# Side-chain replacements in a nanobody against the BARD1 BRCT domain

The target is the BRCT domain of BRCA1-associated RING domain protein 1 (BARD1) from Arabidopsis thaliana.

Target sequence: EQTPAFTKELVLCGSALSKSDKKLMESLAVRFNATISRYWNPSVTHVIASTDEKGACTRTLKVLMGILNGKWIINAAWMKASLKASQPVDEEPFEI

Starting nanobody, numbered sequentially along the chain: EVQLVESGGGLVQTGDSLRLSCAASGSKGSIDMMAWFRQAPGKQRELVARVMSNGSKYYADFAKVRFTISRDTAKQTVYLQMSSLRPEDTAVYYCAVVEGYSAYWGQGTQVTVSS

Here is the predicted structure of the unmutated complex.
């Protein structure tokens, strides 16, 4: 059985994540067959960052390059929600 | 809403220099990053150089020796000084900035380098 190629590969790039969030990202990558990139590059699809109580994240190079290149900049909570749902959930509710 | 206007493009010969300018207006806060991209016919848009608000600069490999990015914060303007131009530098050059969580783009300026 061949699935059409309209699903896109997930390439995740963590920005200033805690050790526990990094492990969560690793678990997500294994379960959903996503790639983790240690460094920013144009193939990155999602930049994952933690937010403070005002919804702001640290403005790292990874975040700024993601914004510049039109990539998803999403709260780390997206990972927990996706693991709970056993599938990657919509990004929009978690967009920073 | 940030608006960007590029200028300085044109037709030049191999070995010539050009200085591109991009003026930003309508900024409501600080601009975190200003950048130049280029797109040659039939190719994907590619980063040439960028400069962050703290002055940190990055250049693509093809630009490291021959191009210099600079920023005038008072004028909200970014420049790209291009030296030793080659025919393969022919492209539309786009200015881009990041403010807040948005990227803003200029309409581009054509650079054509003839042999």

All structures and binding outcomes here are predictions from computed models, not measurements.

## 1. G100A

Problem. The starting nanobody is the first reference. Its G100, in CDR3, makes a backbone hydrogen bond to target R59. What does the replacement G100A do?

Solution. Predicted affinity decreases. The hydrogen bond disappears, and A100 only grazes target R59 and I67, although binder Y101 now rests against R59. Glycine probably allows a close approach or backbone shape that even a methyl group disturbs.

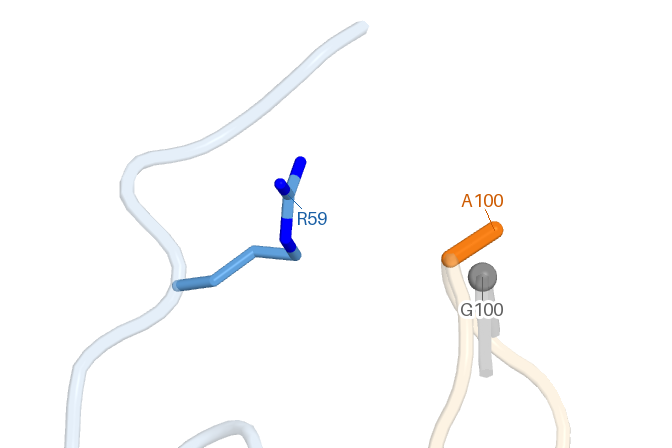
G100A beside target R59, with the old side chain gray, the new one orange and target residues blue. Here and below, any dashes link polar atoms that lie close in one sampled model; only those that persist from model to model count as bonds in the text.

## 2. G100D

Problem. G100D puts a negative charge on the residue whose backbone bonds to the positively charged target R59. How does this variant compare with the reference?

Solution. It scores far below the reference, and the model finds no reliable way to dock it. Any attraction to R59 seems to be outweighed by the cost of fitting a side chain here.

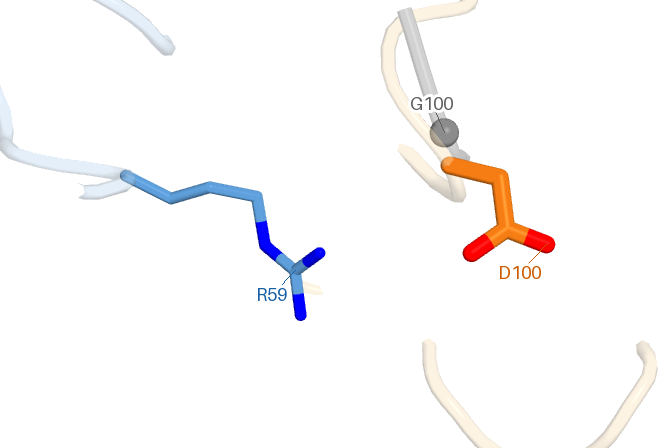
G100D with target R59.

## 3. Y101V

Problem. Binder Y101, in CDR3, hydrogen-bonds to the backbone of target C57 and lies against C57, I67 and I96. What follows from Y101V?

Solution. The variant is expected to be a much weaker binder, and its placement is uncertain. Valine is hydrophobic but short, with no polar tip, so it probably cannot reproduce either the packing or the hydrogen bond.

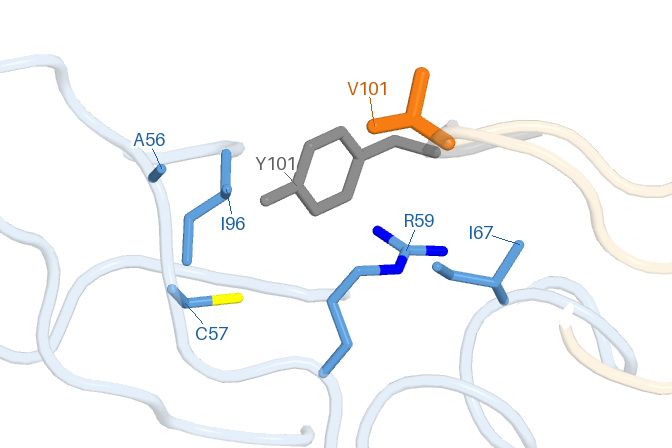
Y101V with target A56, C57, R59, I67 and I96.

## 4. S102R

Problem. Binder S102, in CDR3, makes only glancing contact with target I67. What happens with the long, positively charged side chain of S102R?

Solution. Predicted affinity increases, and this variant becomes the reference. R102 brushes I67 just as lightly as serine does, so the contacts do not explain the gain.

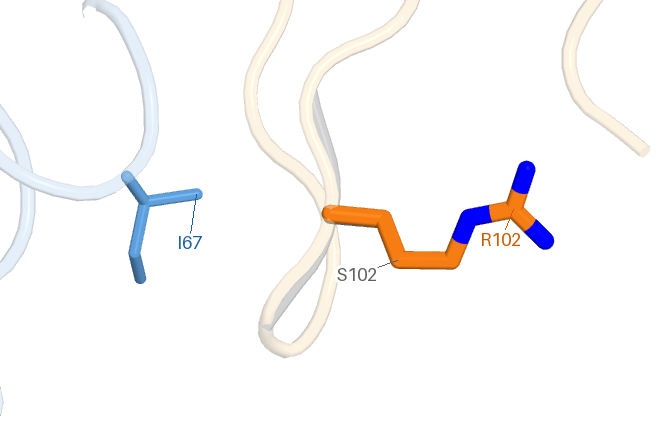
S102R with target I67.

## 5. Y101L

Problem. The reference now carries R102, and its Y101 still touches target C57, I67 and I96 and bonds to the C57 backbone. How does Y101L fare?

Solution. Predicted affinity is much lower. L101 keeps only the contact with I96. As with valine, hydrophobicity alone seems a poor substitute for tyrosine's reach and hydrogen bonding.

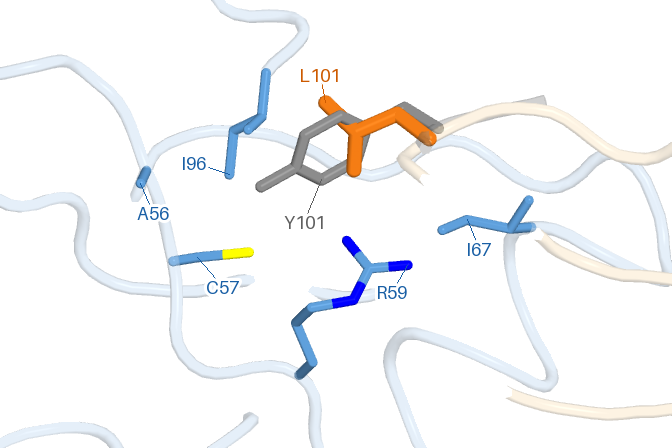
Y101L with target A56, C57, R59, I67 and I96.

## 6. M33L

Problem. Binder M33, in CDR1, sits against the helical target residues L64 and M65. What is the effect of M33L?

Solution. Predicted affinity is about the same, and the reference keeps methionine. L33 holds L64 but loses M65, while binder M52 picks up contact with target L61. A hydrophobic side chain of similar size apparently serves this nonpolar patch about equally well.

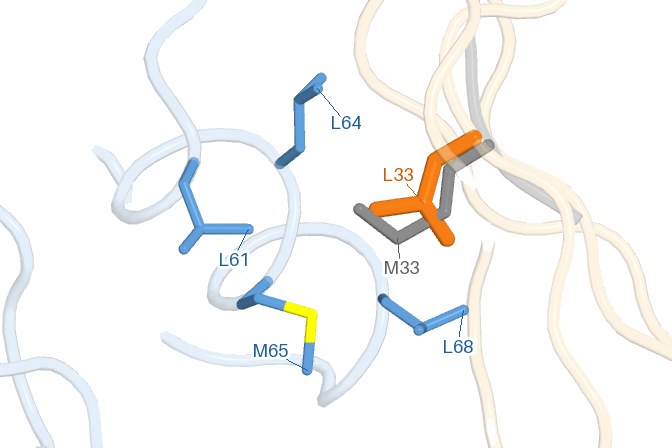
M33L with target L61, L64, M65 and L68.

## 7. V98A

Problem. Binder V98, in CDR3, nestles against target I67 and L68. What comes of shortening it with V98A?

Solution. The variant scores below the reference. A98 reaches L68 but not I67, and binder G100 loses its hydrogen bond to target R59. New contacts, from binder M33 to L68 and Y101 to R59, do not compensate. Valine's branches may both cover the helix and position the loop.

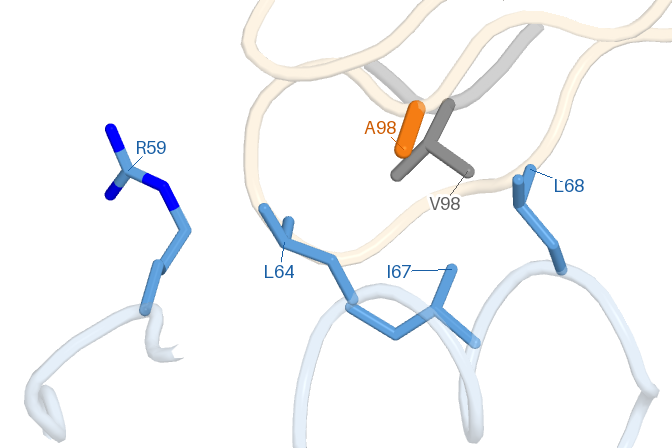
V98A with target R59, L64, I67 and L68.

## 8. Y101R

Problem. Y101R exchanges the binder ring that lies on target C57, I67 and I96, and bonds to the C57 backbone, for a long, charged hydrogen-bond donor. What is the result?

Solution. This variant is expected to be a weaker binder. R101 bonds to the backbone of I96 instead and gives up tyrosine's packing. The alternative bond may explain why the loss is smaller than with valine or leucine.

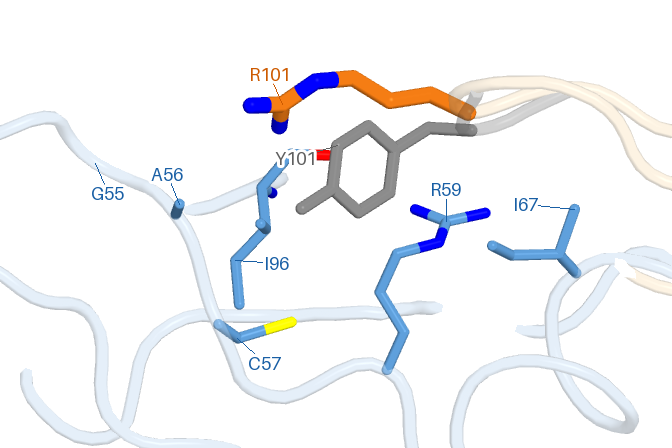
Y101R with target G55, A56, C57, R59, I67 and I96.

## 9. G100K

Problem. G100K adds a flexible, positive side chain where the binder's backbone bonds to target R59. Which way does predicted affinity move?

Solution. It decreases. K100 has no lasting contact with the target, and the hydrogen bond is gone, though binder M52 meets target L61 and Y101 meets R59. Neutral, negative and positive replacements all score below glycine, suggesting that shape matters more here than charge.

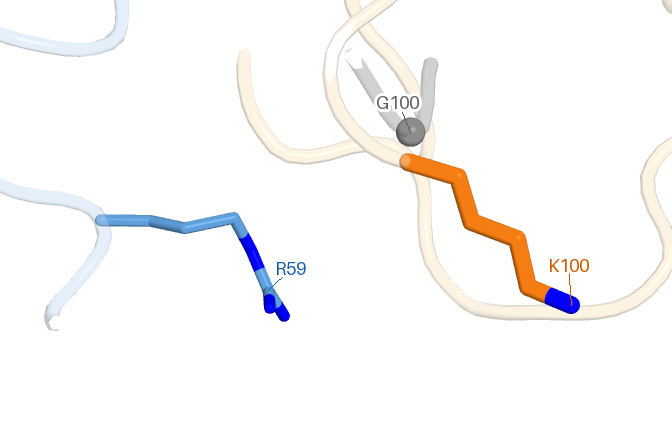
G100K with target R59.

## 10. M33E

Problem. Binder M33 covers target L64 and M65. How does M33E, similar in length but negatively charged, compare?

Solution. Predicted affinity drops sharply, and no trustworthy bound arrangement emerges. A carboxylate pressed against nonpolar residues would shed water without gaining a partner, which likely explains the contrast with leucine.

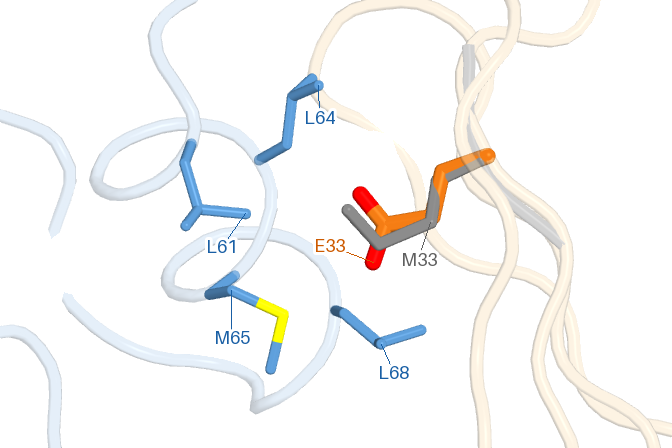
M33E laid onto the earlier design's pose, with target L61, L64, M65 and L68.

## 11. D32L

Problem. Binder D32, in CDR1, forms a salt bridge with target R59 and touches L64. What does the hydrophobic replacement D32L bring?

Solution. Predicted affinity is lower. L32 leans on R59 and L64 but cannot form the salt bridge. Binder M52 gains contact with target L61, and Y101 with R59, yet the charge pair appears to be worth more than this packing.

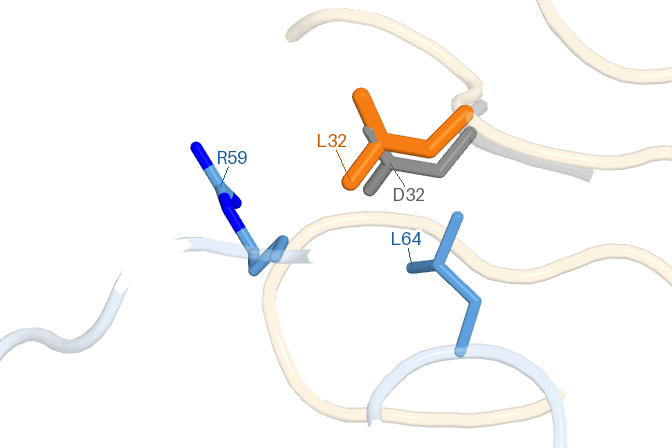
D32L with target R59 and L64.

## 12. V98Y

Problem. V98Y places a large aromatic ring where the binder's valine meets target I67 and L68. What does the model predict?

Solution. The variant scores far below the reference and has no dependable docked structure. The ring is probably too bulky. Taken with the alanine result, this suggests a space that fits valine closely.

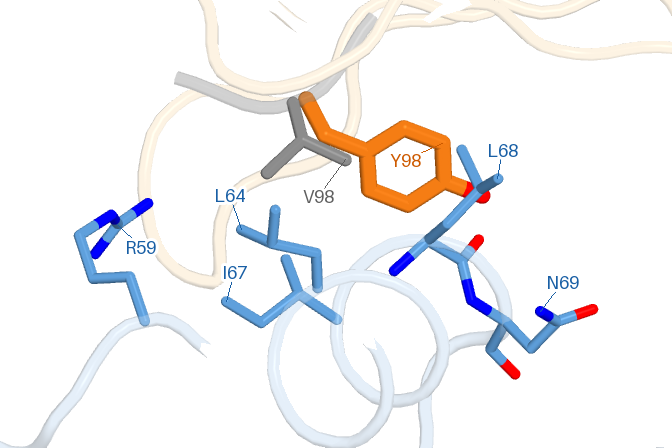
V98Y laid onto the earlier design's pose, with target R59, L64, I67, L68 and N69.

## 13. A103L

Problem. Binder A103, in CDR3, also rests on target I67 and L68. What is the outcome of A103L?

Solution. A weaker binder is expected. L103 keeps both contacts, and binder M33, A35 and R50 come up against L68, but G100 loses its hydrogen bond to target R59. The larger side chain probably shifts how the nanobody sits, so added contact need not mean better fit.

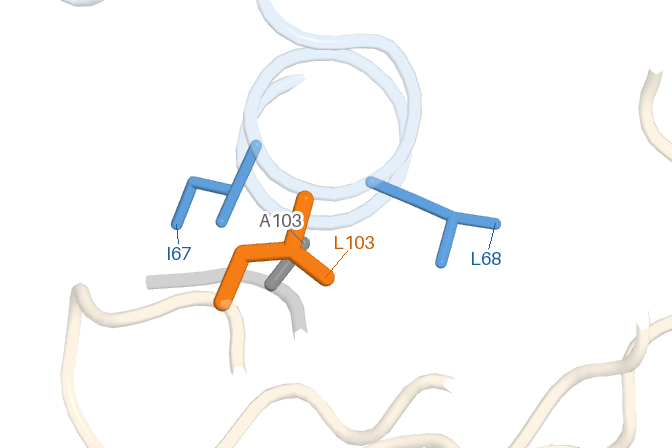
A103L with target I67 and L68.

## 14. Y58G

Problem. Binder Y58, in CDR2, has no persistent contact with the target. What happens when Y58G removes its side chain?

Solution. Predicted affinity is higher, and the variant, carrying both R102 and G58, becomes the reference. G58 makes no stable contact either. An indirect effect on the shape or flexibility of CDR2 is possible, but the interface itself offers no explanation.

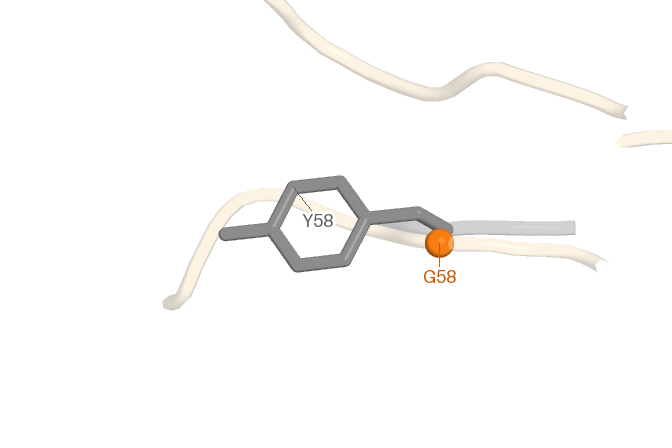
Y58G, with no target residue close enough to be drawn.

## 15. D32N

Problem. In the new reference, binder D32 still forms a salt bridge with target R59 and contacts L64. D32N keeps the shape and removes the charge. How does it score?

Solution. It scores below the reference. N32 hydrogen-bonds to R59 and stays against L64, while binder V98 gains contact with L64 and Y101 with R59. Because the side chains are so alike in shape, the loss points to the negative charge itself.

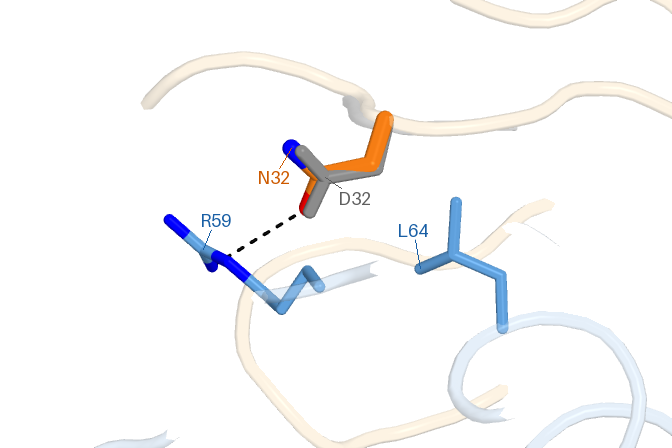
D32N with target R59 and L64.

## 16. Y101H

Problem. Binder Y101 now lies against target C57 and I96, still bonded to the C57 backbone. What does the smaller, polar ring of Y101H do?

Solution. Predicted affinity decreases. H101 only skims target R59, I67 and I96, and the bond to C57 is lost. Aromatic character alone seems insufficient, probably because histidine lacks tyrosine's length.

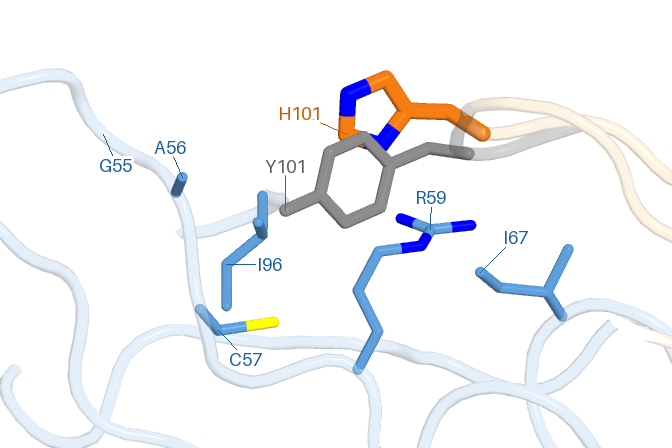
Y101H with target G55, A56, C57, R59, I67 and I96.

## 17. A103E

Problem. Binder A103 presents a methyl group to target I67 and L68. How does the variant with A103E compare?

Solution. Its predicted affinity is lower. E103 touches I67 but not L68, and although binder V98 reaches target L64, the bond from G100 to target R59 breaks. Glutamate's extra length probably displaces the loop, and its charge is a poor match for this nonpolar surface.

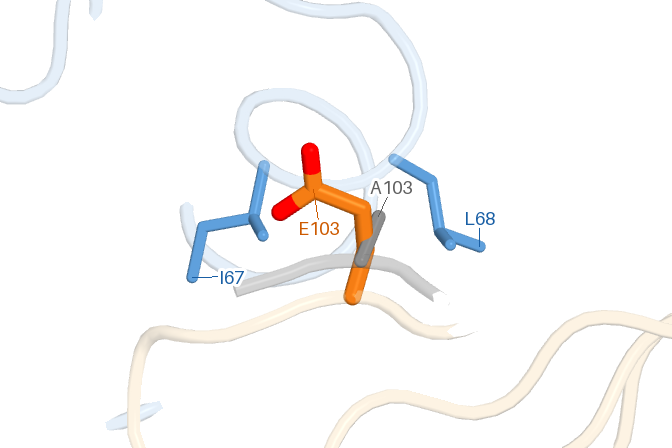
A103E with target I67 and L68.

## 18. A103Y

Problem. A103Y sets an aromatic side chain at the binder position that contacts target I67 and L68. What is expected?

Solution. The variant is expected to be a much weaker binder. Y103 touches I67, L68 and target G70, binder A96 and W105 meet L68, and Y101 meets target R59. These added contacts do not explain the drop, but all the replacements for A103 are larger and score lower, suggesting limited room.

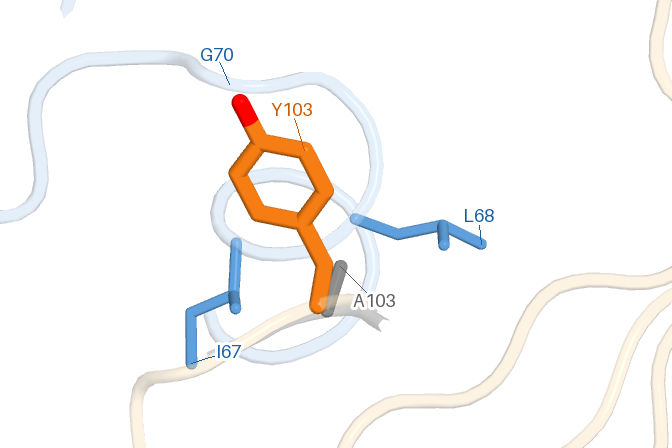
A103Y with target I67, L68 and G70.

## 19. D32R

Problem. D32R reverses the charge of the binder residue that pairs with target R59 and touches L64. What follows?

Solution. Predicted affinity falls steeply. R32 keeps contact with L64 but brings its positive charge close to that of R59. Turning attraction into repulsion likely explains why this costs more than the neutral leucine or asparagine.

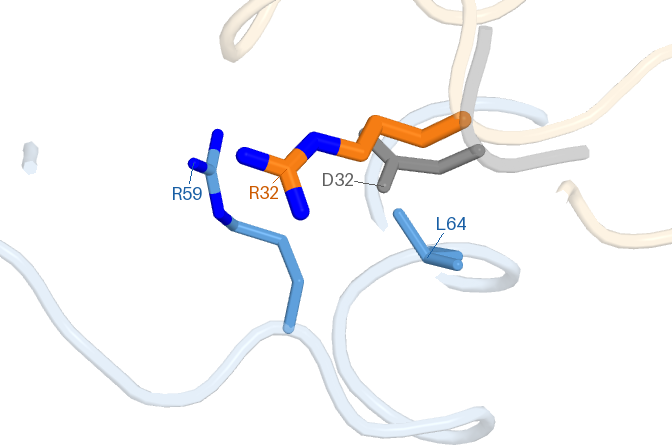
D32R with target R59 and L64.

## The final design

The best design carries S102R and Y58G and scores far above the starting nanobody. Its interface is modelled with moderate confidence.

Final sequence: EVQLVESGGGLVQTGDSLRLSCAASGSKGSIDMMAWFRQAPGKQRELVARVMSNGSKGYADFAKVRFTISRDTAKQTVYLQMSSLRPEDTAVYYCAVVEGYRAYWGQGTQVTVSS

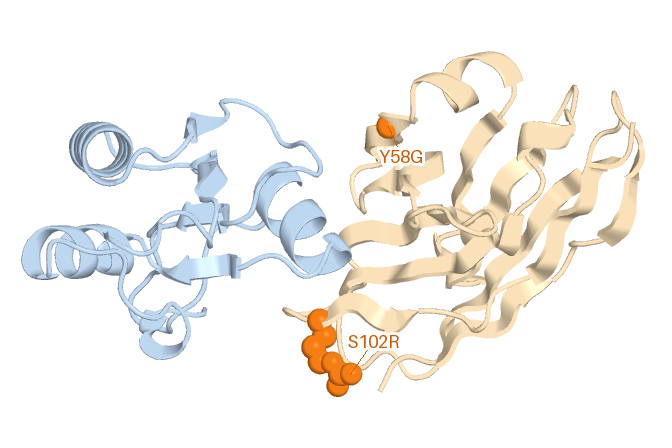
The whole final complex, with the target pale blue, the binder pale orange and the side chains that differ from the start as orange spheres.

## What this target wants from a binder

The predictions favor closely fitted hydrophobic side chains over the target's helical patch of L61, L64, M65, I67 and L68. Binder position 33 suits methionine or leucine, position 98 valine, and position 103 alanine. Binder F37 on L68, and R50 and M52 on L61, also contribute contacts, though their importance is untested.

At the neighboring target loop, the predictions favor specific polar partners. Binder D32 supplies a negative charge for R59, and G100 offers R59 a backbone hydrogen bond. Y101 bonds to the backbone of C57 while lying against C57 and I96, a combination that no tested replacement reproduces. Arginine at binder position 102 and glycine at 58 are also favored, for reasons the contacts do not reveal.

The changes to avoid, by these predictions, are neutralizing or especially reversing the charge at binder position 32, putting an acid at 33, shrinking or greatly enlarging V98, adding a side chain at 100, giving up Y101, and adding bulk at 103.